Researcher: What is the target, and where does the binder sit?

Modeller: It is a glyoxalase/fosfomycin resistance/dioxygenase domain-containing protein from Micrococcales. The site spans several strands, neighbouring loops and a little helix. A 65-residue minibinder meets it with two helices.

Researcher: The target sequence is MGFKVAPYISFRDNAAAALEFYQSVLGGSLNIMKMGDMPHPGLAEEDHAKVMHGQLDLESGFVLMASDTPSSMEYDGGQRVTVTLFGDDPDELAGLFEKLAEGGNVVEPYAQAPWGDHFGMLTDRFEVFWMLNASSGQQPAA

The starting binder is SIYTPRERRILRLYMRAILATMGRVVRYAKAGDAAKVARYTIQLEWLEERQQEAIDAVEERHRRQ

Predicted complex (target, then binder):
Amino acid sequence: MGFKVAPYISFRDNAAAALEFYQSVLGGSLNIMKMGDMPHPGLAEEDHAKVMHGQLDLESGFVLMASDTPSSMEYDGGQRVTVTLFGDDPDELAGLFEKLAEGGNVVEPYAQAPWGDHFGMLTDRFEVFWMLNASSGQQPAA
Amino acid sequence: SIYTPRERRILRLYMRAILATMGRVVRYAKAGDAAKVARYTIQLEWLEERQQEAIDAVEERHRRQ
């Protein structure tokens, strides 16, 4: 098995508190970047302290990711989780994408993208969000 | 609202991908890795364009109804 699975959990505005709590229970290394760290047009003042991307790397090698939701975007707490698959074998992930997409909806067709990775997004037949990313074997490690 | 619940979920998925990519760009900028900044800026711009195309498609469908 040449890929990892990680949850990406969405919050309205309390992802930092959640990630700190998860770290207190599970341990690991926590990295949080705020939306104000990358200023862009239209970012509301209330969003600057929100989590753009937070990542908890567990000592076991498992990863938890989270973000808050900008005030410009509707938040629906009924679909907080996106399951992320990431690996280095694009053909393996292509097969998984095809199977996961059966009975669901392709949001981004899985294909090689302009930055070199293979990338795709879907909602499965149970309305669960998935993102698949296969890194090129010729690229430096992230 | 002109968006169905399903359309709103699609737009949220793009936003999640955009936010994750923004975090990656910031991380590599702080690390001084210009090549990775450029790489993931391409991803960021691509995702923003794809999200806008999804928005435009919804608006076009609504106009035809």

How should I read the comparisons?

Modeller: Each variant is built on and compared with the baseline, the best design so far. All structures and binding changes are computed, with no measurement to confirm them.

Researcher: Binder Met15 rests on target Pro70 and Met73, and binder Trp46 on target Glu108, Pro114, Trp115 and Phe119. Could M15V+W46M boost binding?

Modeller: No, it likely reduces binding greatly. No reliable pose emerges. Shrinking a hydrophobic contact on each helix may remove too much support, though neither mutation can be singled out.

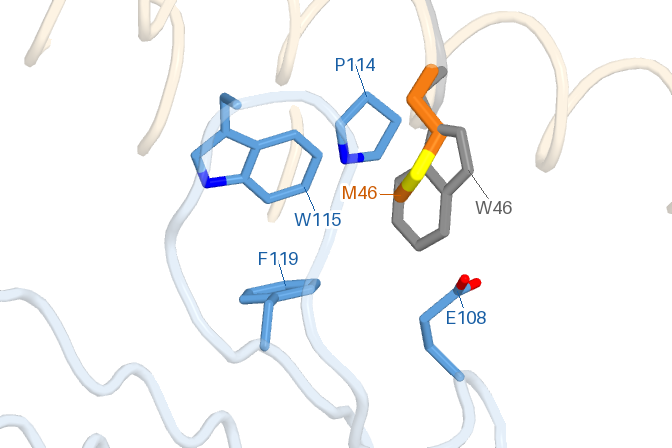
W46M near target Glu108, Pro114, Trp115 and Phe119, with the old side chain gray, the new one orange and target residues blue. Here and below, any dashes link polar atoms that lie close in one sampled model; only those that persist from model to model count as bonds in the text.

Researcher: Binder Ala20, on the first helix, touches target Tyr8. Does A20Q bind more tightly than the baseline?

Modeller: Yes, more tightly in the prediction, so it becomes the baseline. Gln20 keeps target Tyr8 and reaches Met65, while binder Arg24 gains hydrogen bonds to the backbone of target Ala141 and Ala142. The longer side chain probably fills space that alanine leaves empty.

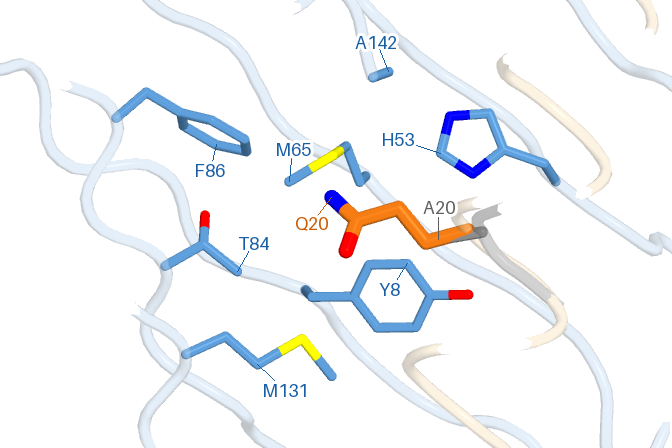
A20Q among target Tyr8, His53, Met65 and Ala142.

Researcher: Binder Tyr14 touches target Val107 and Met121 and hydrogen-bonds to Glu108 and the Val107 backbone. Binder Gln20 meets target Tyr8 and Met65. Is Y14L+Q20Y an improvement?

Modeller: No, it's predicted to be a large step backward. Leu14 keeps only target Met121. Tyr20 adds target His53, Met131 and Ala142, but binder Leu13 and Ala17 lose Met131. Either the missing hydrogen bonds or crowding by the new ring could be responsible.

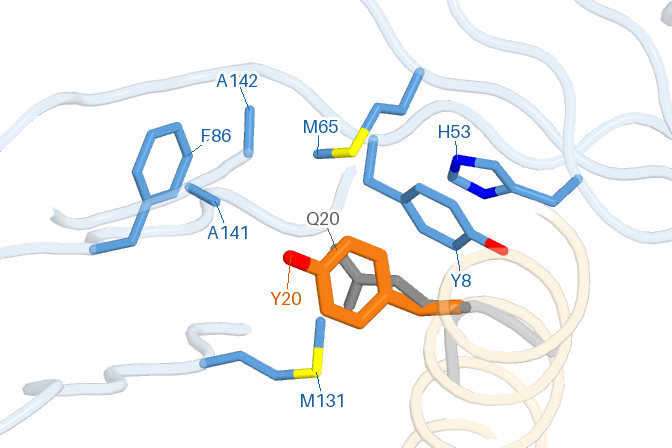
Q20Y among target Tyr8, His53, Met65, Met131 and Ala142.

Researcher: Binder Leu13 nestles among target Val107, Met121, Phe129 and Met131, while binder Arg27 grazes target Met33, Gln55 and Ala141. Could L13N+R27M strengthen binding?

Modeller: No, it likely weakens it. Met27 lies against target Met33, but Asn13 retains only Phe129. A polar amide is probably a poor substitute for leucine in that greasy patch, although this pair doesn't isolate it.

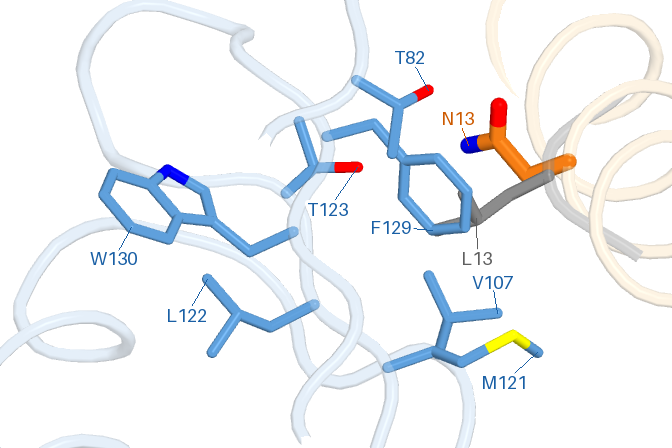
L13N near target Val107, Met121 and Phe129.

Researcher: On the second helix, binder Arg39 and Gln43 both touch target Trp115. Arg39 also hydrogen-bonds to its backbone and forms a salt bridge with target Asp117. Does R39K+Q43K bind more tightly?

Modeller: Yes, the model has it binding more tightly, and both mutations carry forward. Lys39 gives up the backbone bond but keeps its other contacts, and Lys43 adds target Phe119. Lysine's hydrocarbon stem may suit these aromatic rings, with its charge welcome near Asp117. The credit belongs to the pair.

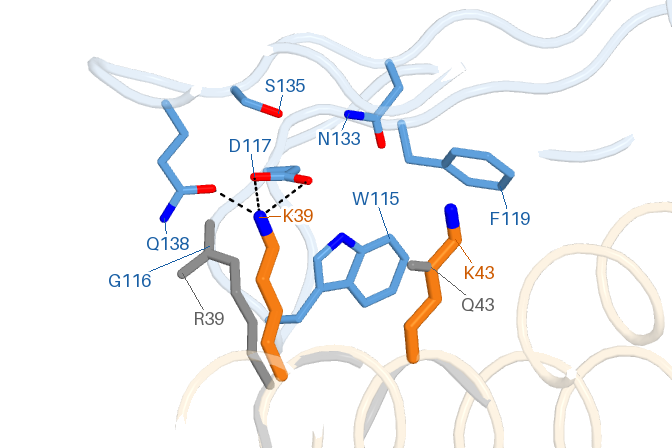
R39K+Q43K beside target Trp115, Asp117 and Phe119.

Researcher: Binder Arg9 leans on target Gln79 and Phe129. Is R9D an improvement?

Modeller: No, it's predicted to be on par, so Arg9 stays. Asp9 keeps target Phe129, and both it and binder Arg12 lose Gln79. Tolerating a charge reversal suggests that position 9 contributes little through charge.

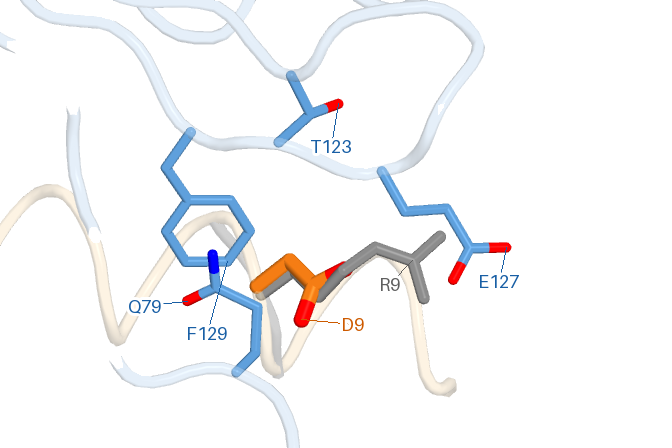
R9D near target Gln79, Glu127 and Phe129.

Researcher: Binder Ile10 touches target Val107, and binder Leu13 sits in the patch of Val107, Met121, Phe129 and Met131. Could I10R+L13N raise affinity?

Modeller: No, it likely lowers it. Arg10 keeps target Val107 and adds a hydrogen bond to its backbone, yet Asn13 again holds only Phe129. Both variants containing L13N fall behind, which points toward the lost hydrophobic contact.

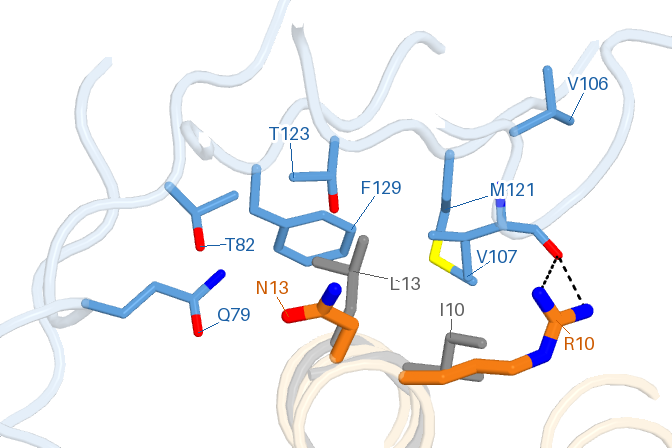
I10R+L13N near target Val107, Met121 and Phe129.

Researcher: Binder Arg16 lies against target Tyr8, Arg80 and Phe129, hydrogen-bonding to Ser10, Thr82 and the Gln79 backbone. Binder Tyr40 only brushes target Ala141. Does R16G+Y40T bind more tightly?

Modeller: No, less tightly by prediction. Gly16 hardly reaches target Tyr8, and Thr40 has no lasting contact. Losing arginine's network is the likelier cause, and glycine also tends to destabilize helices.

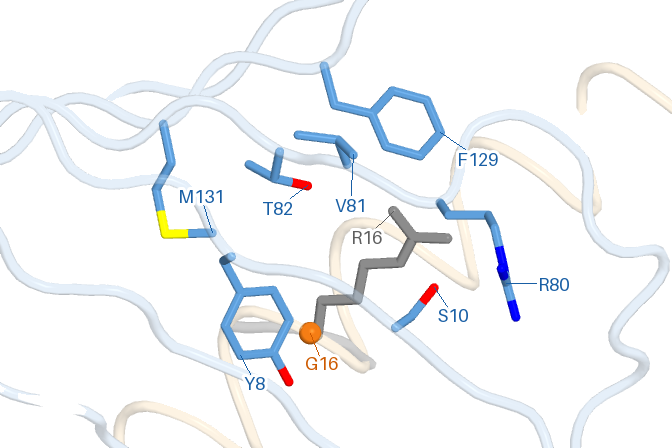
R16G near target Tyr8, Ser10, Arg80, Thr82 and Phe129.

Researcher: Binder Arg6 touches and hydrogen-bonds to target Asn105, and binder Arg16 has that network around target Ser10, Thr82 and Gln79. Is R6Y+R16F an improvement?

Modeller: No, the prediction is a step backward. Tyr6 still touches target Asn105, and Phe16 meets Ser10, Thr82 and Phe129, but neither makes hydrogen bonds. Bulk alone seems unable to replace arginine's polar contacts, though the two effects are mixed.

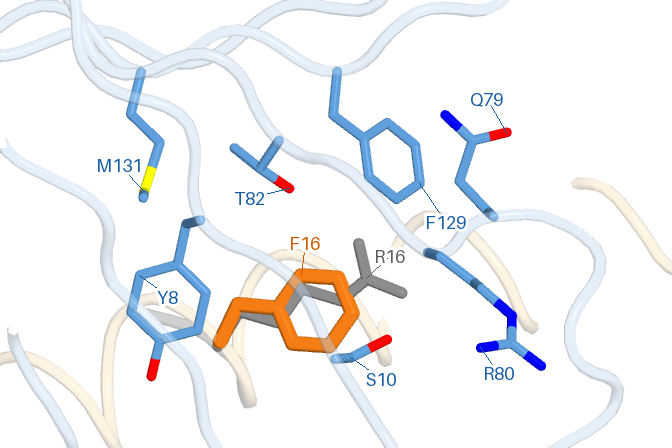
R16F near target Ser10, Gln79, Thr82 and Phe129.

Researcher: Binder Arg12 makes a salt bridge with target Asp76 and a hydrogen bond to Gln79. Binder Leu47 touches target Phe119. Could R12N+L47I boost binding?

Modeller: No, binding likely stays level, and the baseline stands. Ile47 loses steady contact, while Asn12 hydrogen-bonds to the backbone of target Glu74. Binder Ser1 and Arg8 also gain contacts with Glu74, which may offset the losses.

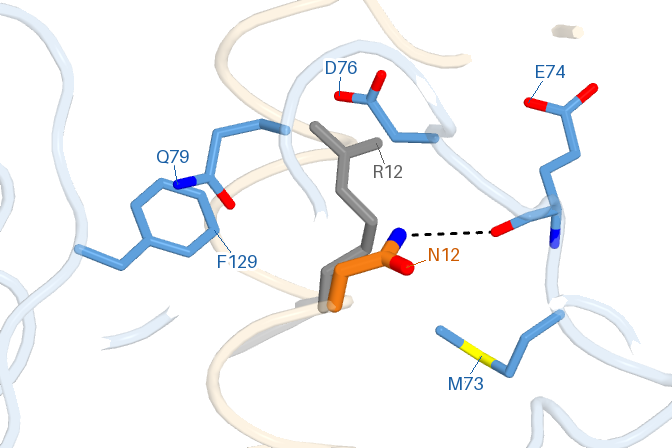
R12N near target Glu74, Asp76 and Gln79.

Researcher: Binder Lys43 rests on target Trp115 and Phe119, and binder Arg50 forms a salt bridge with target Glu108. Does K43Q+R50E bind more tightly?

Modeller: No, it is expected to bind far less tightly, and the model finds no dependable pose. Earlier designs dock with Gln43, so suspicion falls mainly on Glu50, which would put a negative charge opposite target Glu108.

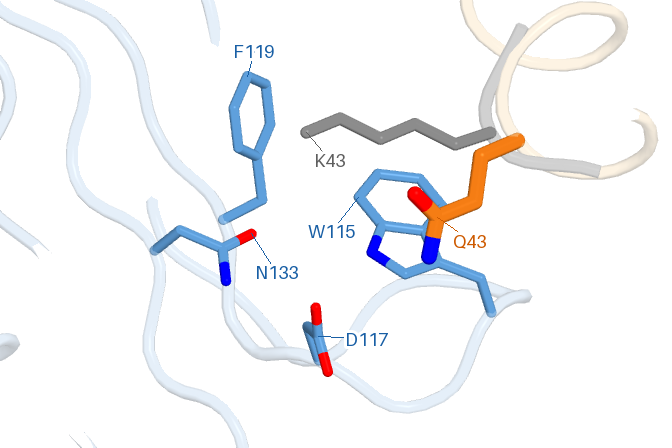
K43Q, laid onto the earlier design's pose, near target Trp115, Asp117 and Phe119.

Researcher: Binder Lys30, late in the first helix, only skims target Asp37. Is K30H an improvement?

Modeller: No, it's on par in the prediction, and Lys30 remains. His30 makes no persistent contact, so this marginal interaction appears dispensable.

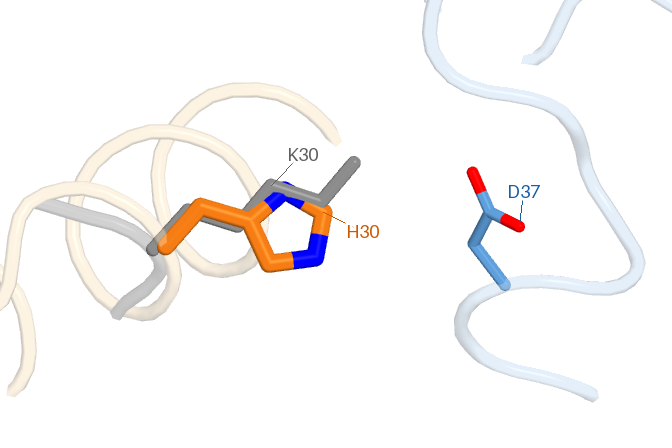
K30H near target Asp37.

Researcher: Binder Arg6 hydrogen-bonds to target Asn105, and binder Arg8 has a salt bridge with target Glu74. Could R6Q+R8Q strengthen binding?

Modeller: No, binding likely holds steady, so neither is kept. Gln6 touches target Asn105 without the hydrogen bond, and Gln8 loses contact. These polar links probably add little, perhaps because water competes for them. That also makes R16F the likelier problem in R6Y+R16F.

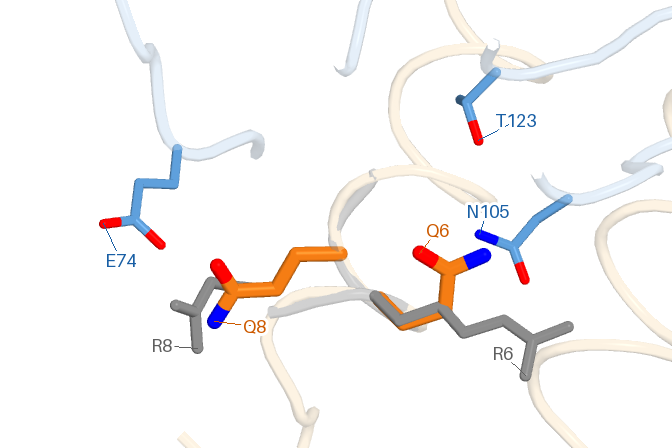
R6Q+R8Q near target Glu74 and Asn105.

Researcher: Binder Ile10 touches target Val107, and binder Trp46 lies against target Glu108, Pro114, Trp115 and Phe119. Does I10A+W46F bind more tightly?

Modeller: Yes, more tightly according to the model, making it the new baseline. Ala10 still touches target Val107, and Phe46 keeps all its partners except Phe119. The contacts don't explain the gain. Smaller side chains may let the helices settle better, but neither mutation is seen alone.

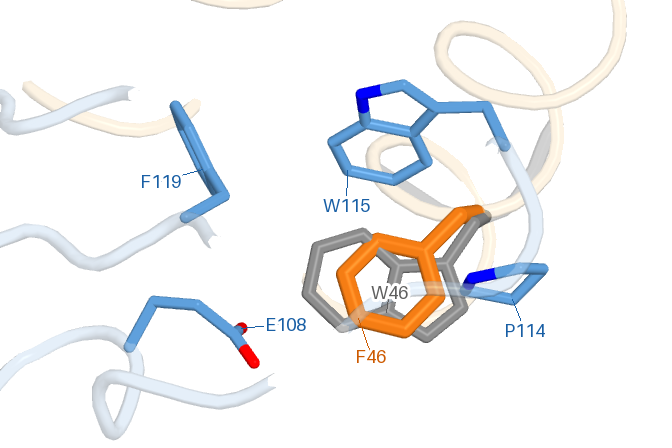
W46F near target Glu108, Pro114, Trp115 and Phe119.

Researcher: Binder Met22, on the first helix, sits against target Met38 and Met52. Is M22G an improvement?

Modeller: No, it's computed to be on par, so Met22 stays. Gly22 scarcely reaches either methionine. Binder Val25 picks up target Met38 and binder Tyr14 gains contact with target Glu108, which may compensate.

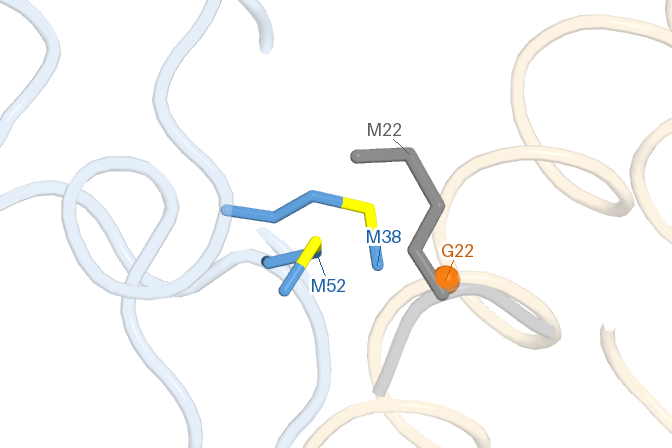
M22G near target Met38 and Met52.

Researcher: Binder Arg6 hydrogen-bonds to target Asn105, while binder Arg50 lies along target Glu108 in a salt bridge. Could R6S+R50F raise affinity?

Modeller: No, it likely reduces it. Both new residues make only glancing contact with those partners. Since position 6 tolerates losing its hydrogen bond in R6Q+R8Q, the missing salt bridge is the stronger suspect.

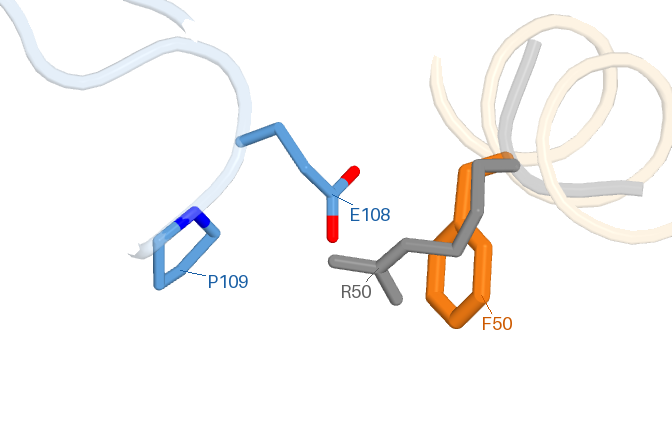
R50F near target Glu108 and Pro109.

Researcher: Binder Arg16 touches target Tyr8, Arg80 and Phe129, and hydrogen-bonds to Tyr8, Ser10, Thr82 and Gln79. Binder Lys43 covers target Trp115 and Phe119. Does R16K+K43E bind more tightly?

Modeller: No, less tightly in the model. Lys16 keeps target Tyr8, Ser10 and Phe129 but loses Gln79, Arg80 and Thr82. Glu43 keeps only target Trp115. Lysine may lack arginine's spread of hydrogen-bond donors, and target Asp117 may repel the glutamate. Either could contribute.

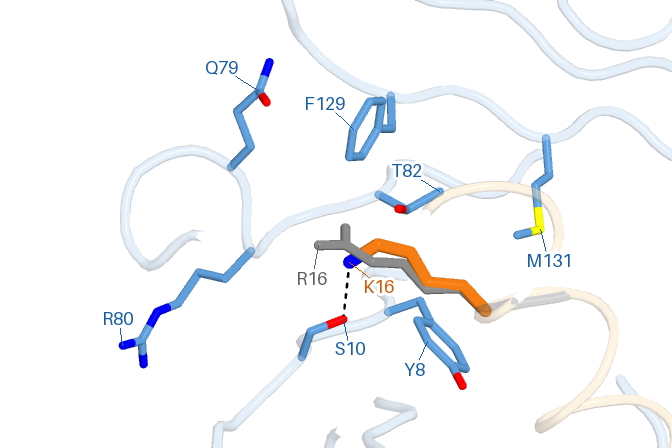
R16K near target Tyr8, Ser10, Gln79, Arg80, Thr82 and Phe129.

Researcher: Binder Arg27 rests on target Met33. Is R27M an improvement?

Modeller: No, it's predicted to be on par, and Arg27 stays. Met27 keeps that contact, though binder Gln20 loses one with target His53. A long hydrocarbon stretch seems sufficient here, which further implicates L13N in the earlier L13N+R27M result.

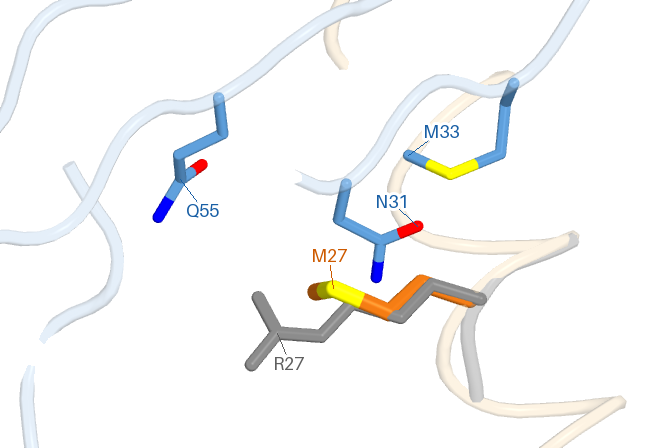
R27M near target Asn31, Met33 and Gln55.

Researcher: Which design comes out best overall?

Modeller: The one carrying I10A+A20Q+R39K+Q43K+W46F. It is predicted to bind far better than the starting binder, with a confidently modelled interface. Its sequence is SIYTPRERRALRLYMRAILQTMGRVVRYAKAGDAAKVAKYTIKLEFLEERQQEAIDAVEERHRRQ

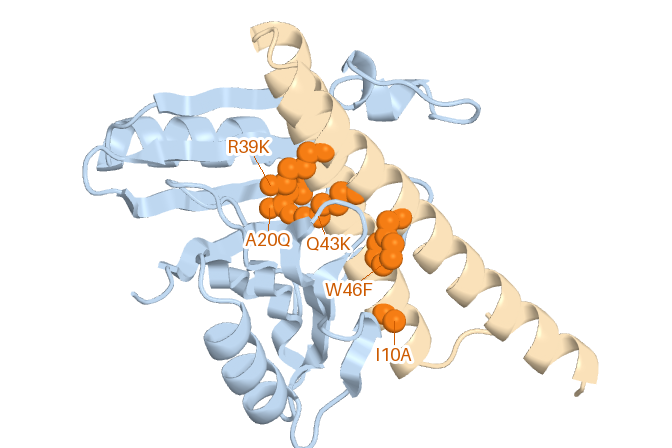
The whole final complex, with the target pale blue, the binder pale orange and side chains that differ from the start as orange spheres.

Researcher: What does this target want from a binder?

Modeller: On the binder's first helix, the predictions favor hydrophobic Leu13 against target Val107, Met121, Phe129 and Met131, and Arg16 bonding to target Ser10, Thr82 and Gln79. They also favor Tyr14 bonding to target Val107 and Glu108, and glutamine over alanine at binder position 20, near target Tyr8 and His53.

On the second helix, they favor binder Lys39 and Lys43 around target Trp115, Asp117 and Phe119, aromatic Phe46 by target Pro114 and Trp115, and positive Arg50 facing target Glu108. Phe46 comes paired with a small Ala10 on the first helix. Binder positions 6, 8, 9, 12, 22, 27, 30 and 47 look more forgiving.

The predictions argue against asparagine at binder position 13, replacing Arg16 or Arg50, and acidic residues at 43 or 50, as well as the combinations M15V+W46M and Y14L+Q20Y. Most of this rests on paired mutations, so the role of any single residue remains an inference.